# Designing a minibinder against GspS-beta

A surface that mixes hydrocarbon with charge makes two demands on a binder: nonpolar side chains must be covered closely, while polar groups must keep their water or find new partners. The site on GspS-beta, a type II secretion system pilot lipoprotein from Vibrio owensii, posed this problem to a helical minibinder of 65 residues. Nothing was measured in a laboratory; both the structures and the effects of mutations were predicted by computer.

Target sequence: MARIQVISLLLLGATIQGCTAQSHYHQAITNQLAQNRSSLLIHDTQSLTGLNIIDSEVKDDTIQLTVQMPTLTESQAKTLPTSIAQAYCTQSDTLRLLNSGVRYHLSVLNQQLVPLTSFYVDSSQCP

Starting binder sequence: QELSREEKEEIIREALRRADELMEEIVEIIRRAGGGELSEEDRKYMYEAAAIAALLRVIAELYLQ

Predicted starting complex, target first:
């Protein structure tokens, strides 16, 4: 129990700072390292879980995820925006990010990499 | 193409296992920081890992239906 609460508090403290000349230099180095780390995350999640991560990027206040759900039906895809928003509002780590002004943009592709749905999740969708 | 019951059960099991692994990686990152500030690299990884763990749980729920 305490571990979950600690994770949530630390994620709330991880805000993106504004742009200054000094901050811009640190941002550039950090972005290069983050891109390498995101590639490892994409690689790690391409297992047989019904979810393949195609691309993952942080741009401004938006976390952009392009995912493939190869076994998802069209009917299931229609429920994704609601189901995912509910999950992100229920998981304390993502909820705290949403409440800090971060939003998620998800693009969901089928097995043939054809877009099924695309949507945003932000704090306005949380009760 | 429809999945068999056994294929759905495997996807559920693997999705939940991977979600647990991602949350454990987040806990380890926090433990390694020892109460200090997280690097920007670790923060971005935690943002993405938390989102992916939640997606894996949605996948598992969809297949339970």
């Amino acid at each position: 129990m305490a571990r979950i609460q600690v994770i949530s508090l630390l994620l709330l403290g991880a805000t993106i700072q504004g742009c200054t000349a000094q901050s811009h230099y640190h941002q550039a180095i950090t972005n290069q390292l983050a891109q390498n780390r995101s590639s490892l995350l994409i690689h790690d999640t391409q297992s047989l879980t019904g979810l393949n991560i195609i691309d993952s990027e942080v741009k401004d206040d938006t976390i952009q995820l392009t995912v493939q759900m190869p076994t998802l039906t069209e009917s299931q895809a229609k429920t994704l925006p609601t189901s995912i928003a509910q999950a992100y509002c229920t998981q304390s780590d993502t909820l705290r990010l949403l409440n800090s002004g971060v939003r998620y943009h998800l693009s969901v592709l089928n097995q043939q990499l054809v877009p099924l749905t695309s949507f945003y999740v932000d704090s306005s969708q949380c009760p | 193409q429809e999945l068999s019951r056994e294929e759905k059960e495997e996807i559920i099991r693997e999705a939940l296992r991977r979600a647990d692994e991602l949350m454990e990686e987040i806990v380890e990152i926090i433990r390694r920081a020892g109460g200090g500030e997280l690097s920007e690299e670790d923060r971005k990884y935690m943002y993405e890992a938390a989102a992916i763990a939640a997606l894996l749980r949605v996948i598992a729920e969809l297949y339970l239906q």

Each mutant was compared with the baseline, the best design up to that point. Residues belong to the binder unless assigned to the target.

1. Predicted binding after L56Y was better than that of the starting design. Like the leucine, this helix 2 tyrosine lay against target T49 and L51, and its broader ring may have covered that loop more fully. Elsewhere, R18 exchanged a salt bridge to target D44 for a hydrogen bond to the backbone of target L40. The mutant became the baseline.

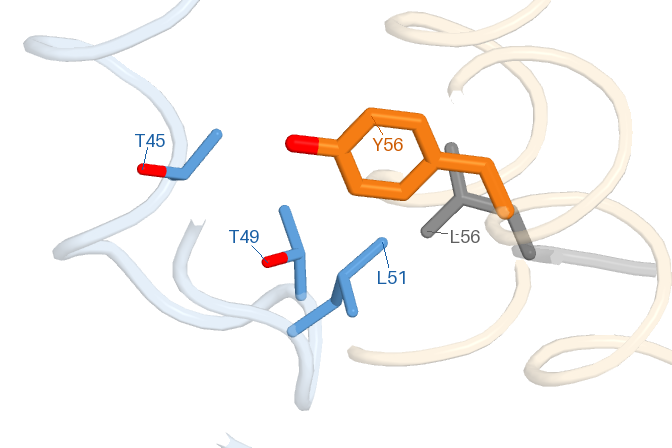
L56Y beside target T49 and L51, with the old side chain gray, the new one orange and target residues blue. Dashes in these pictures mark polar contacts in a single prediction; the description keeps to bonds found in a majority of the models.

2. The A54M substitution was neutral with respect to predicted affinity. Methionine kept alanine's contact with target Y88 and reached target Q91, but A50 lost a backbone hydrogen bond to that glutamine, possibly cancelling any gain. Alanine was retained.

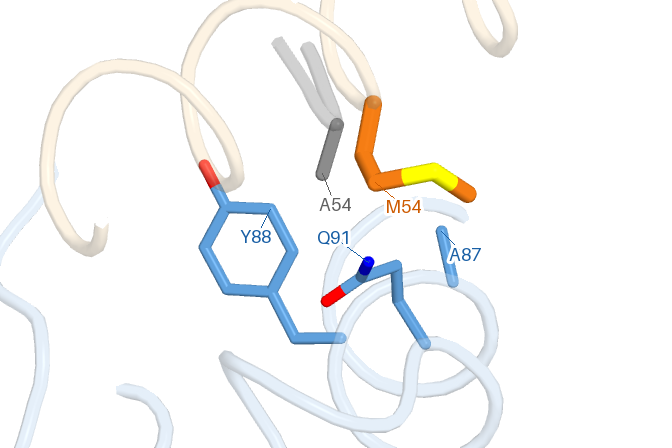
A54M with target A87, Y88 and Q91.

3. With I59H, computed binding came out weaker than for the baseline. Isoleucine, late in helix 2, had touched target G50 and M69. Histidine hydrogen-bonded to the backbone of target T49 and G50 but left the methionine. The new bonds probably did not repay the lost packing and the cost of dehydrating a polar ring, and I59 stayed.

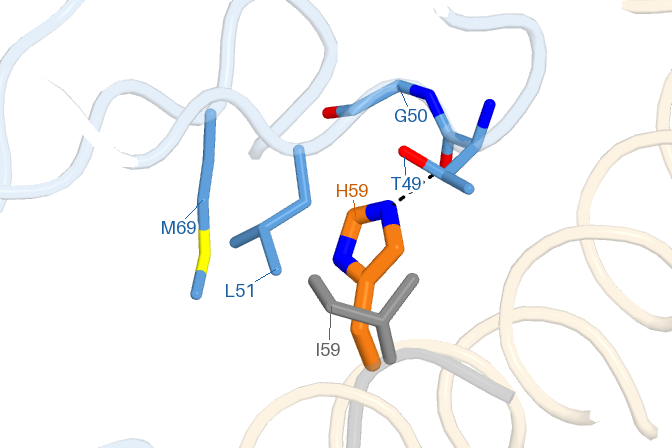
I59H with target T49, G50, L51 and M69.

4. The Y45A/R57F/I59F mutant was compared with the baseline, and its predicted binding was judged far worse. These helix 2 mutations removed a ring lying against target R37 and L41, took away a hydrogen bond donor to target Q91, and added bulk beside target G50 and M69. The mutant could not be placed reliably, so no single cause could be identified. It was discarded.

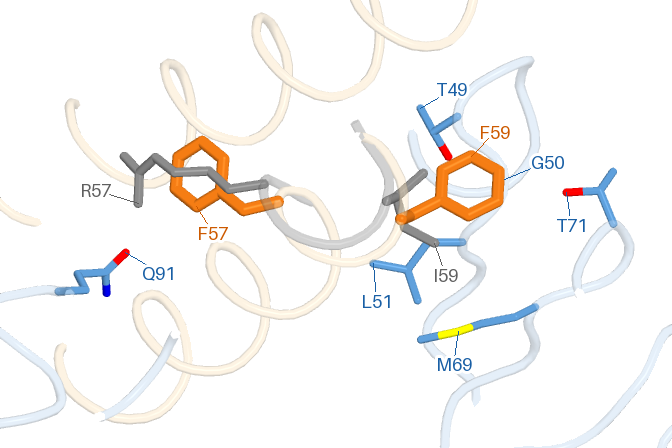
I59F and R57F superimposed on the earlier pose, near target G50, M69 and Q91.

5. Relative to the baseline, Y45R with L55G made a far poorer predicted binder, with no dependable bound structure. L55 had nestled among target I84, Y88 and L106; glycine offers no side chain to fill that space and tends to loosen helices. Arginine at 45 may also have repelled target R37. Neither mutation was kept.

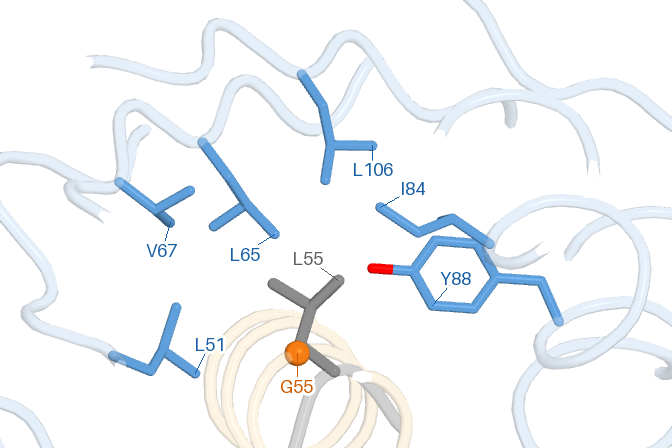
L55G superimposed on the earlier pose, among target I84, Y88 and L106.

6. Modelled binding after Y47F and I59L was worse than that of the baseline. The binder shifted: F47 still met target I63 and L97 but lacked the backbone hydrogen bond to target Y104, while L59 left target M69 for target L48 and L51. Even conservative replacements could therefore disturb the fit, and the pair was rejected.

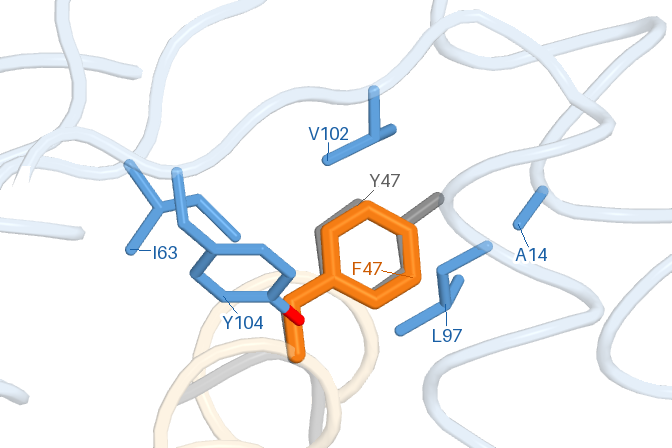
Y47F near target I63, L97 and Y104, with the old binder superimposed on the new pose.

7. The L62M substitution left predicted affinity about the same. Near the end of helix 2, leucine had only grazed target L72, Q76 and L80, whereas methionine settled against the first two. Closer contact here apparently added little, and the baseline stood.

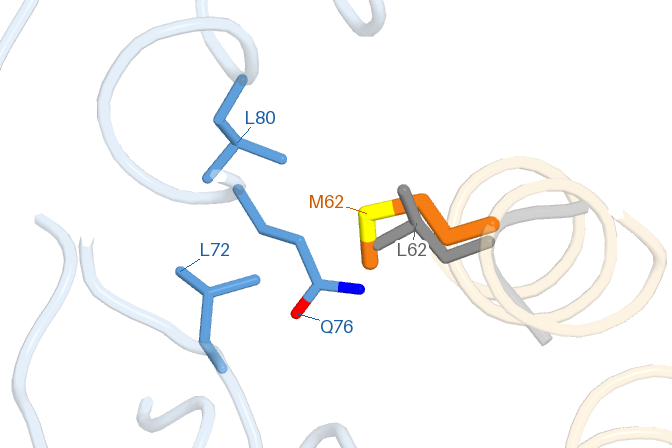
L62M with target L72, Q76 and L80.

8. With I30E, computed binding came out stronger than for the baseline. This helix 1 isoleucine had made no consistent contact with the target. The glutamate lay near target D93, a like charge, so the contacts did not explain the gain. The mutation was carried forward.

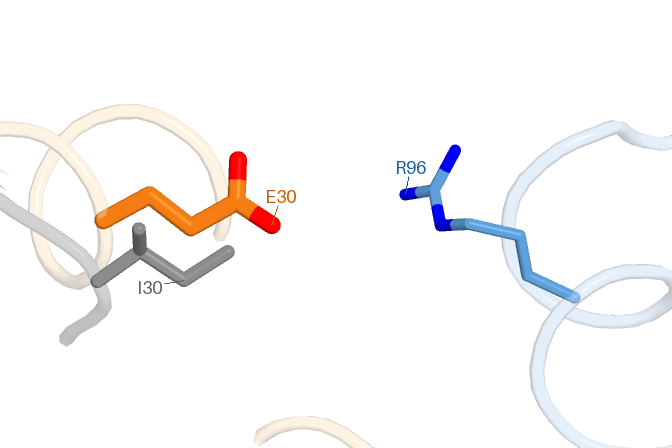
I30E with target R96.

9. The Y45R mutant was assessed against the baseline, and its predicted binding was worse. Tyrosine had rested on target R37 and L40, while arginine found no stable partner. A neutral ring can lie along an arginine side chain, where a second positive charge would probably be repelled. Y45 was retained.

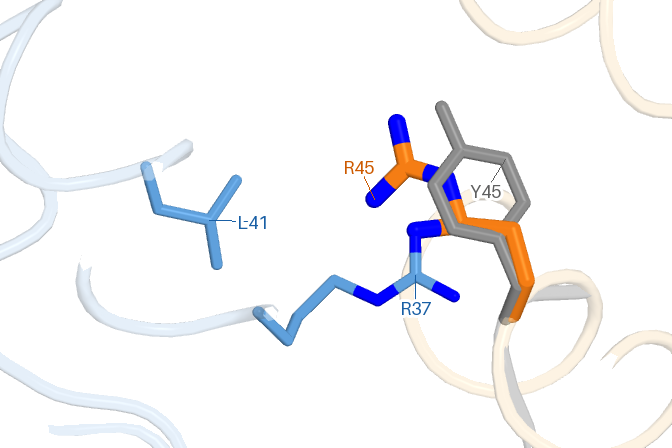
Y45R near target R37 and L41, with the old binder superimposed on the new pose.

10. Relative to the baseline, A51L with Y56F gave a far poorer predicted binder, whose position on the target was uncertain. A51, in mid-helix 2, had fitted against target Y88 and Y104, with a backbone hydrogen bond to the former. Leucine may have been too large there, although removal of the Y56 hydroxyl near target T49 and L51 could also have mattered. Both mutations were dropped.

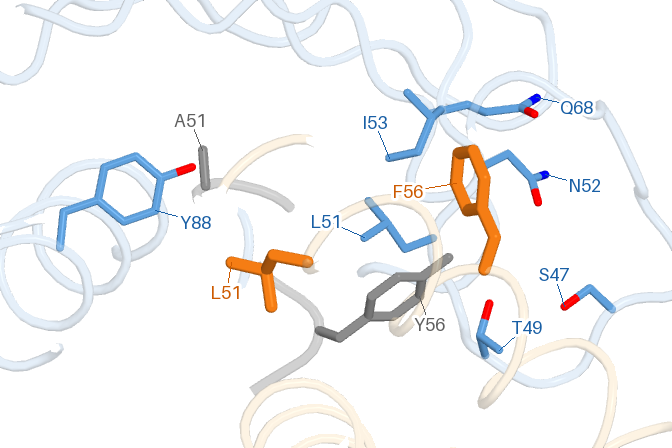
Y56F and A51L superimposed on the earlier pose, near target T49, L51 and Y88.

11. Predicted binding after E14F, Y45F and E48K was better than that of the baseline. On helix 1, F14 lay against target H43 and T49, where glutamate had scarcely reached the surface. F45 kept a ring on target R37. K48 gave up glutamate's salt bridge to target R37 and hydrogen bond to target S56, instead stretching along target L41, S56, E57 and V58, while E25 paired with target R37. Broader packing may have helped, but the contributions could not be separated. All three entered the baseline.

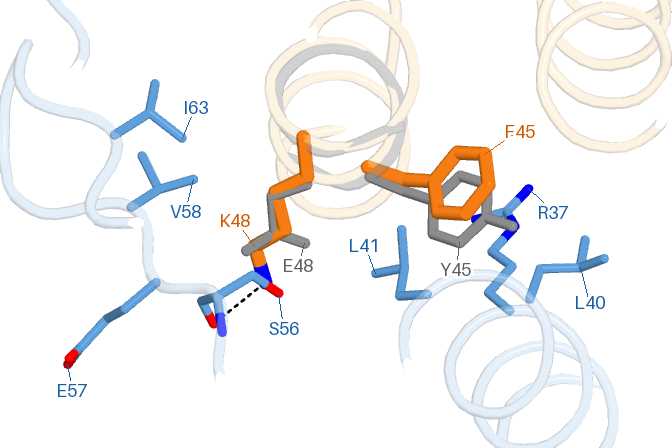
E48K and Y45F with target R37, L41, S56, E57 and V58.

12. The E7A/L22F/L55N combination greatly reduced predicted affinity. On helix 1, A7 lost touch with target L48, while F22 added contacts with target L41 and I53. N55 hydrogen-bonded to target Y88 but no longer reached target L106. Burying an amide in this nonpolar hollow was a plausible cause, though it was not tested alone. The mutant was set aside.

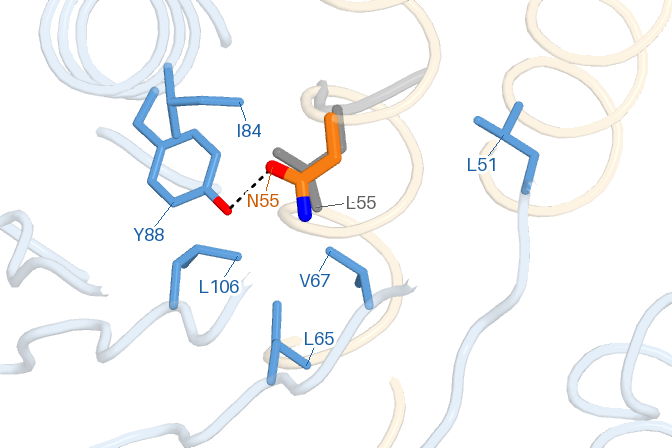
L55N among target I84, Y88 and L106.

13. With I11L, modelled binding came out weaker than for the baseline. Isoleucine on helix 1 had spanned target L48, T49 and G50, and leucine missed the first of these. Because the two are isomers, the position of the branch probably mattered more than hydrophobicity. I11 stayed.

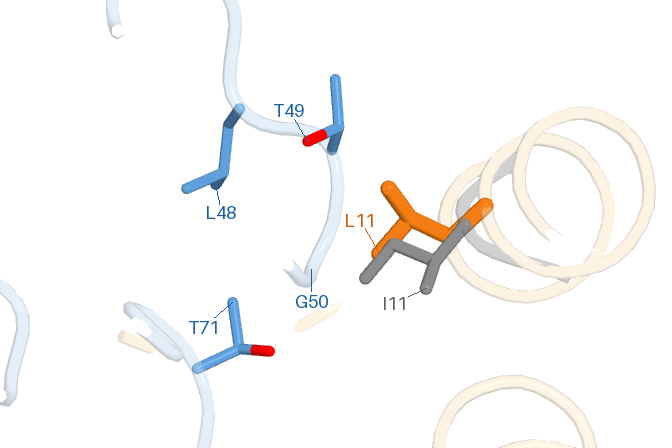
I11L with target L48, T49 and G50.

14. The M23S/Y63E mutant was weighed against the baseline, and its predicted binding was judged better. Position 23 on helix 1 only brushed target D93, before and after. At the end of helix 2, E63 kept a hydrogen bond to target T71 but lost tyrosine's bond to that residue's backbone. These local changes offered no clear explanation, although new contacts from I26 and A50 to target D93 suggested a closer fit elsewhere. Both mutations were adopted.

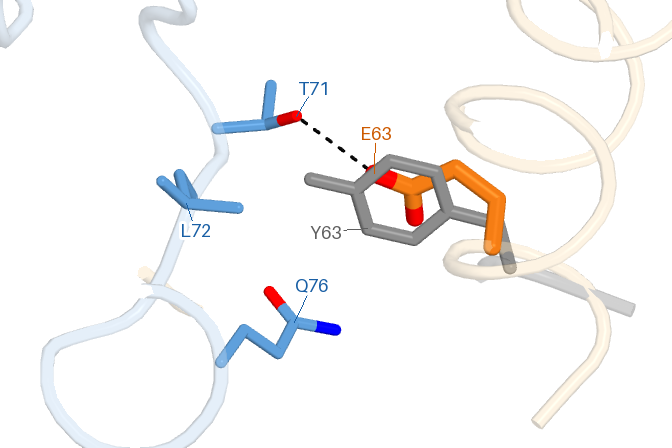
Y63E with target T71, L72 and Q76.

15. Relative to the baseline, F14R, R32E and A50L made a poorer predicted binder. Each looked locally useful: R14 added target L48, E32 replaced a like-charge approach to target R37 with a salt bridge, and L50 reached target L97. However, E30 lost the salt bridge it had by then formed with target R96, I26 left target D93, and Y47 left target V58. These losses may have outweighed the gains, and the baseline stood.

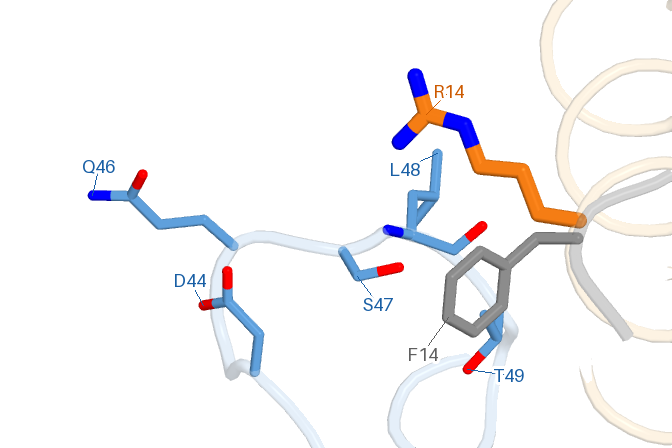
F14R with target S47, L48 and T49.

16. Predicted binding after Y47F was on par with that of the baseline. Either ring lay among target V58, I63, L97 and V102, and the backbone hydrogen bond to target Y104 persisted. The hydroxyl thus seemed dispensable, which pointed to I59L as the likelier liability in mutant 6, although the baseline had since changed. Y47 was retained.

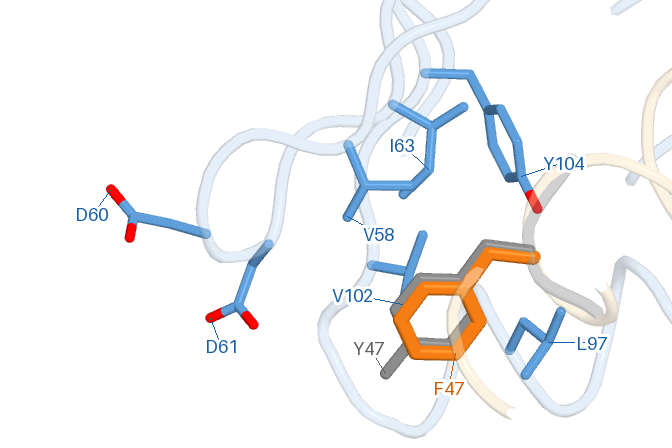
Y47F among target V58, I63, L97, V102 and Y104.

The best design was mutant 14, which carried E14F, M23S, I30E, Y45F, E48K, L56Y and Y63E. Its interface was modelled with confidence, and its predicted binding was far better than that of the starting design.

Final binder sequence: QELSREEKEEIIRFALRRADELSEEIVEIERRAGGGELSEEDRKFMYKAAAIAALYRVIAELELQ

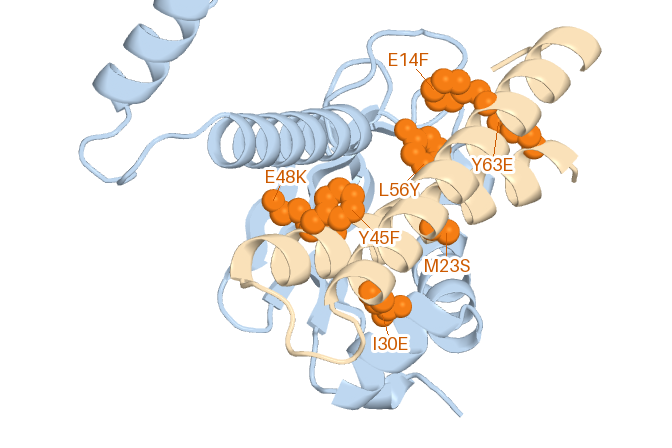
The final complex, with the target pale blue, the binder pale orange and side chains that differ from the start as orange spheres.

For this target, the predictions favored a largely nonpolar face on helix 2. Its core comprised leucine at 55 against target I84, Y88 and L106, a small residue at 51, and isoleucine at 59 against target M69. Around these lay tyrosine at 56 and aromatic rings at 45 and 47, neither of which appeared to need a hydroxyl. On helix 1, the predictions favored isoleucine at 11 against the target L48–G50 loop and glutamate at 30 near target R96. F14, S23, K48 and E63 were supported only in combination.

The changes to avoid were arginine at 45, histidine at 59 and leucine at 11. Combined mutants also argued, less directly, against bulk at 51, glycine or asparagine at 55, and a different nonpolar shape at 59. Preserving close packing generally fared better in the predictions than trading it for a new hydrogen bond or salt bridge.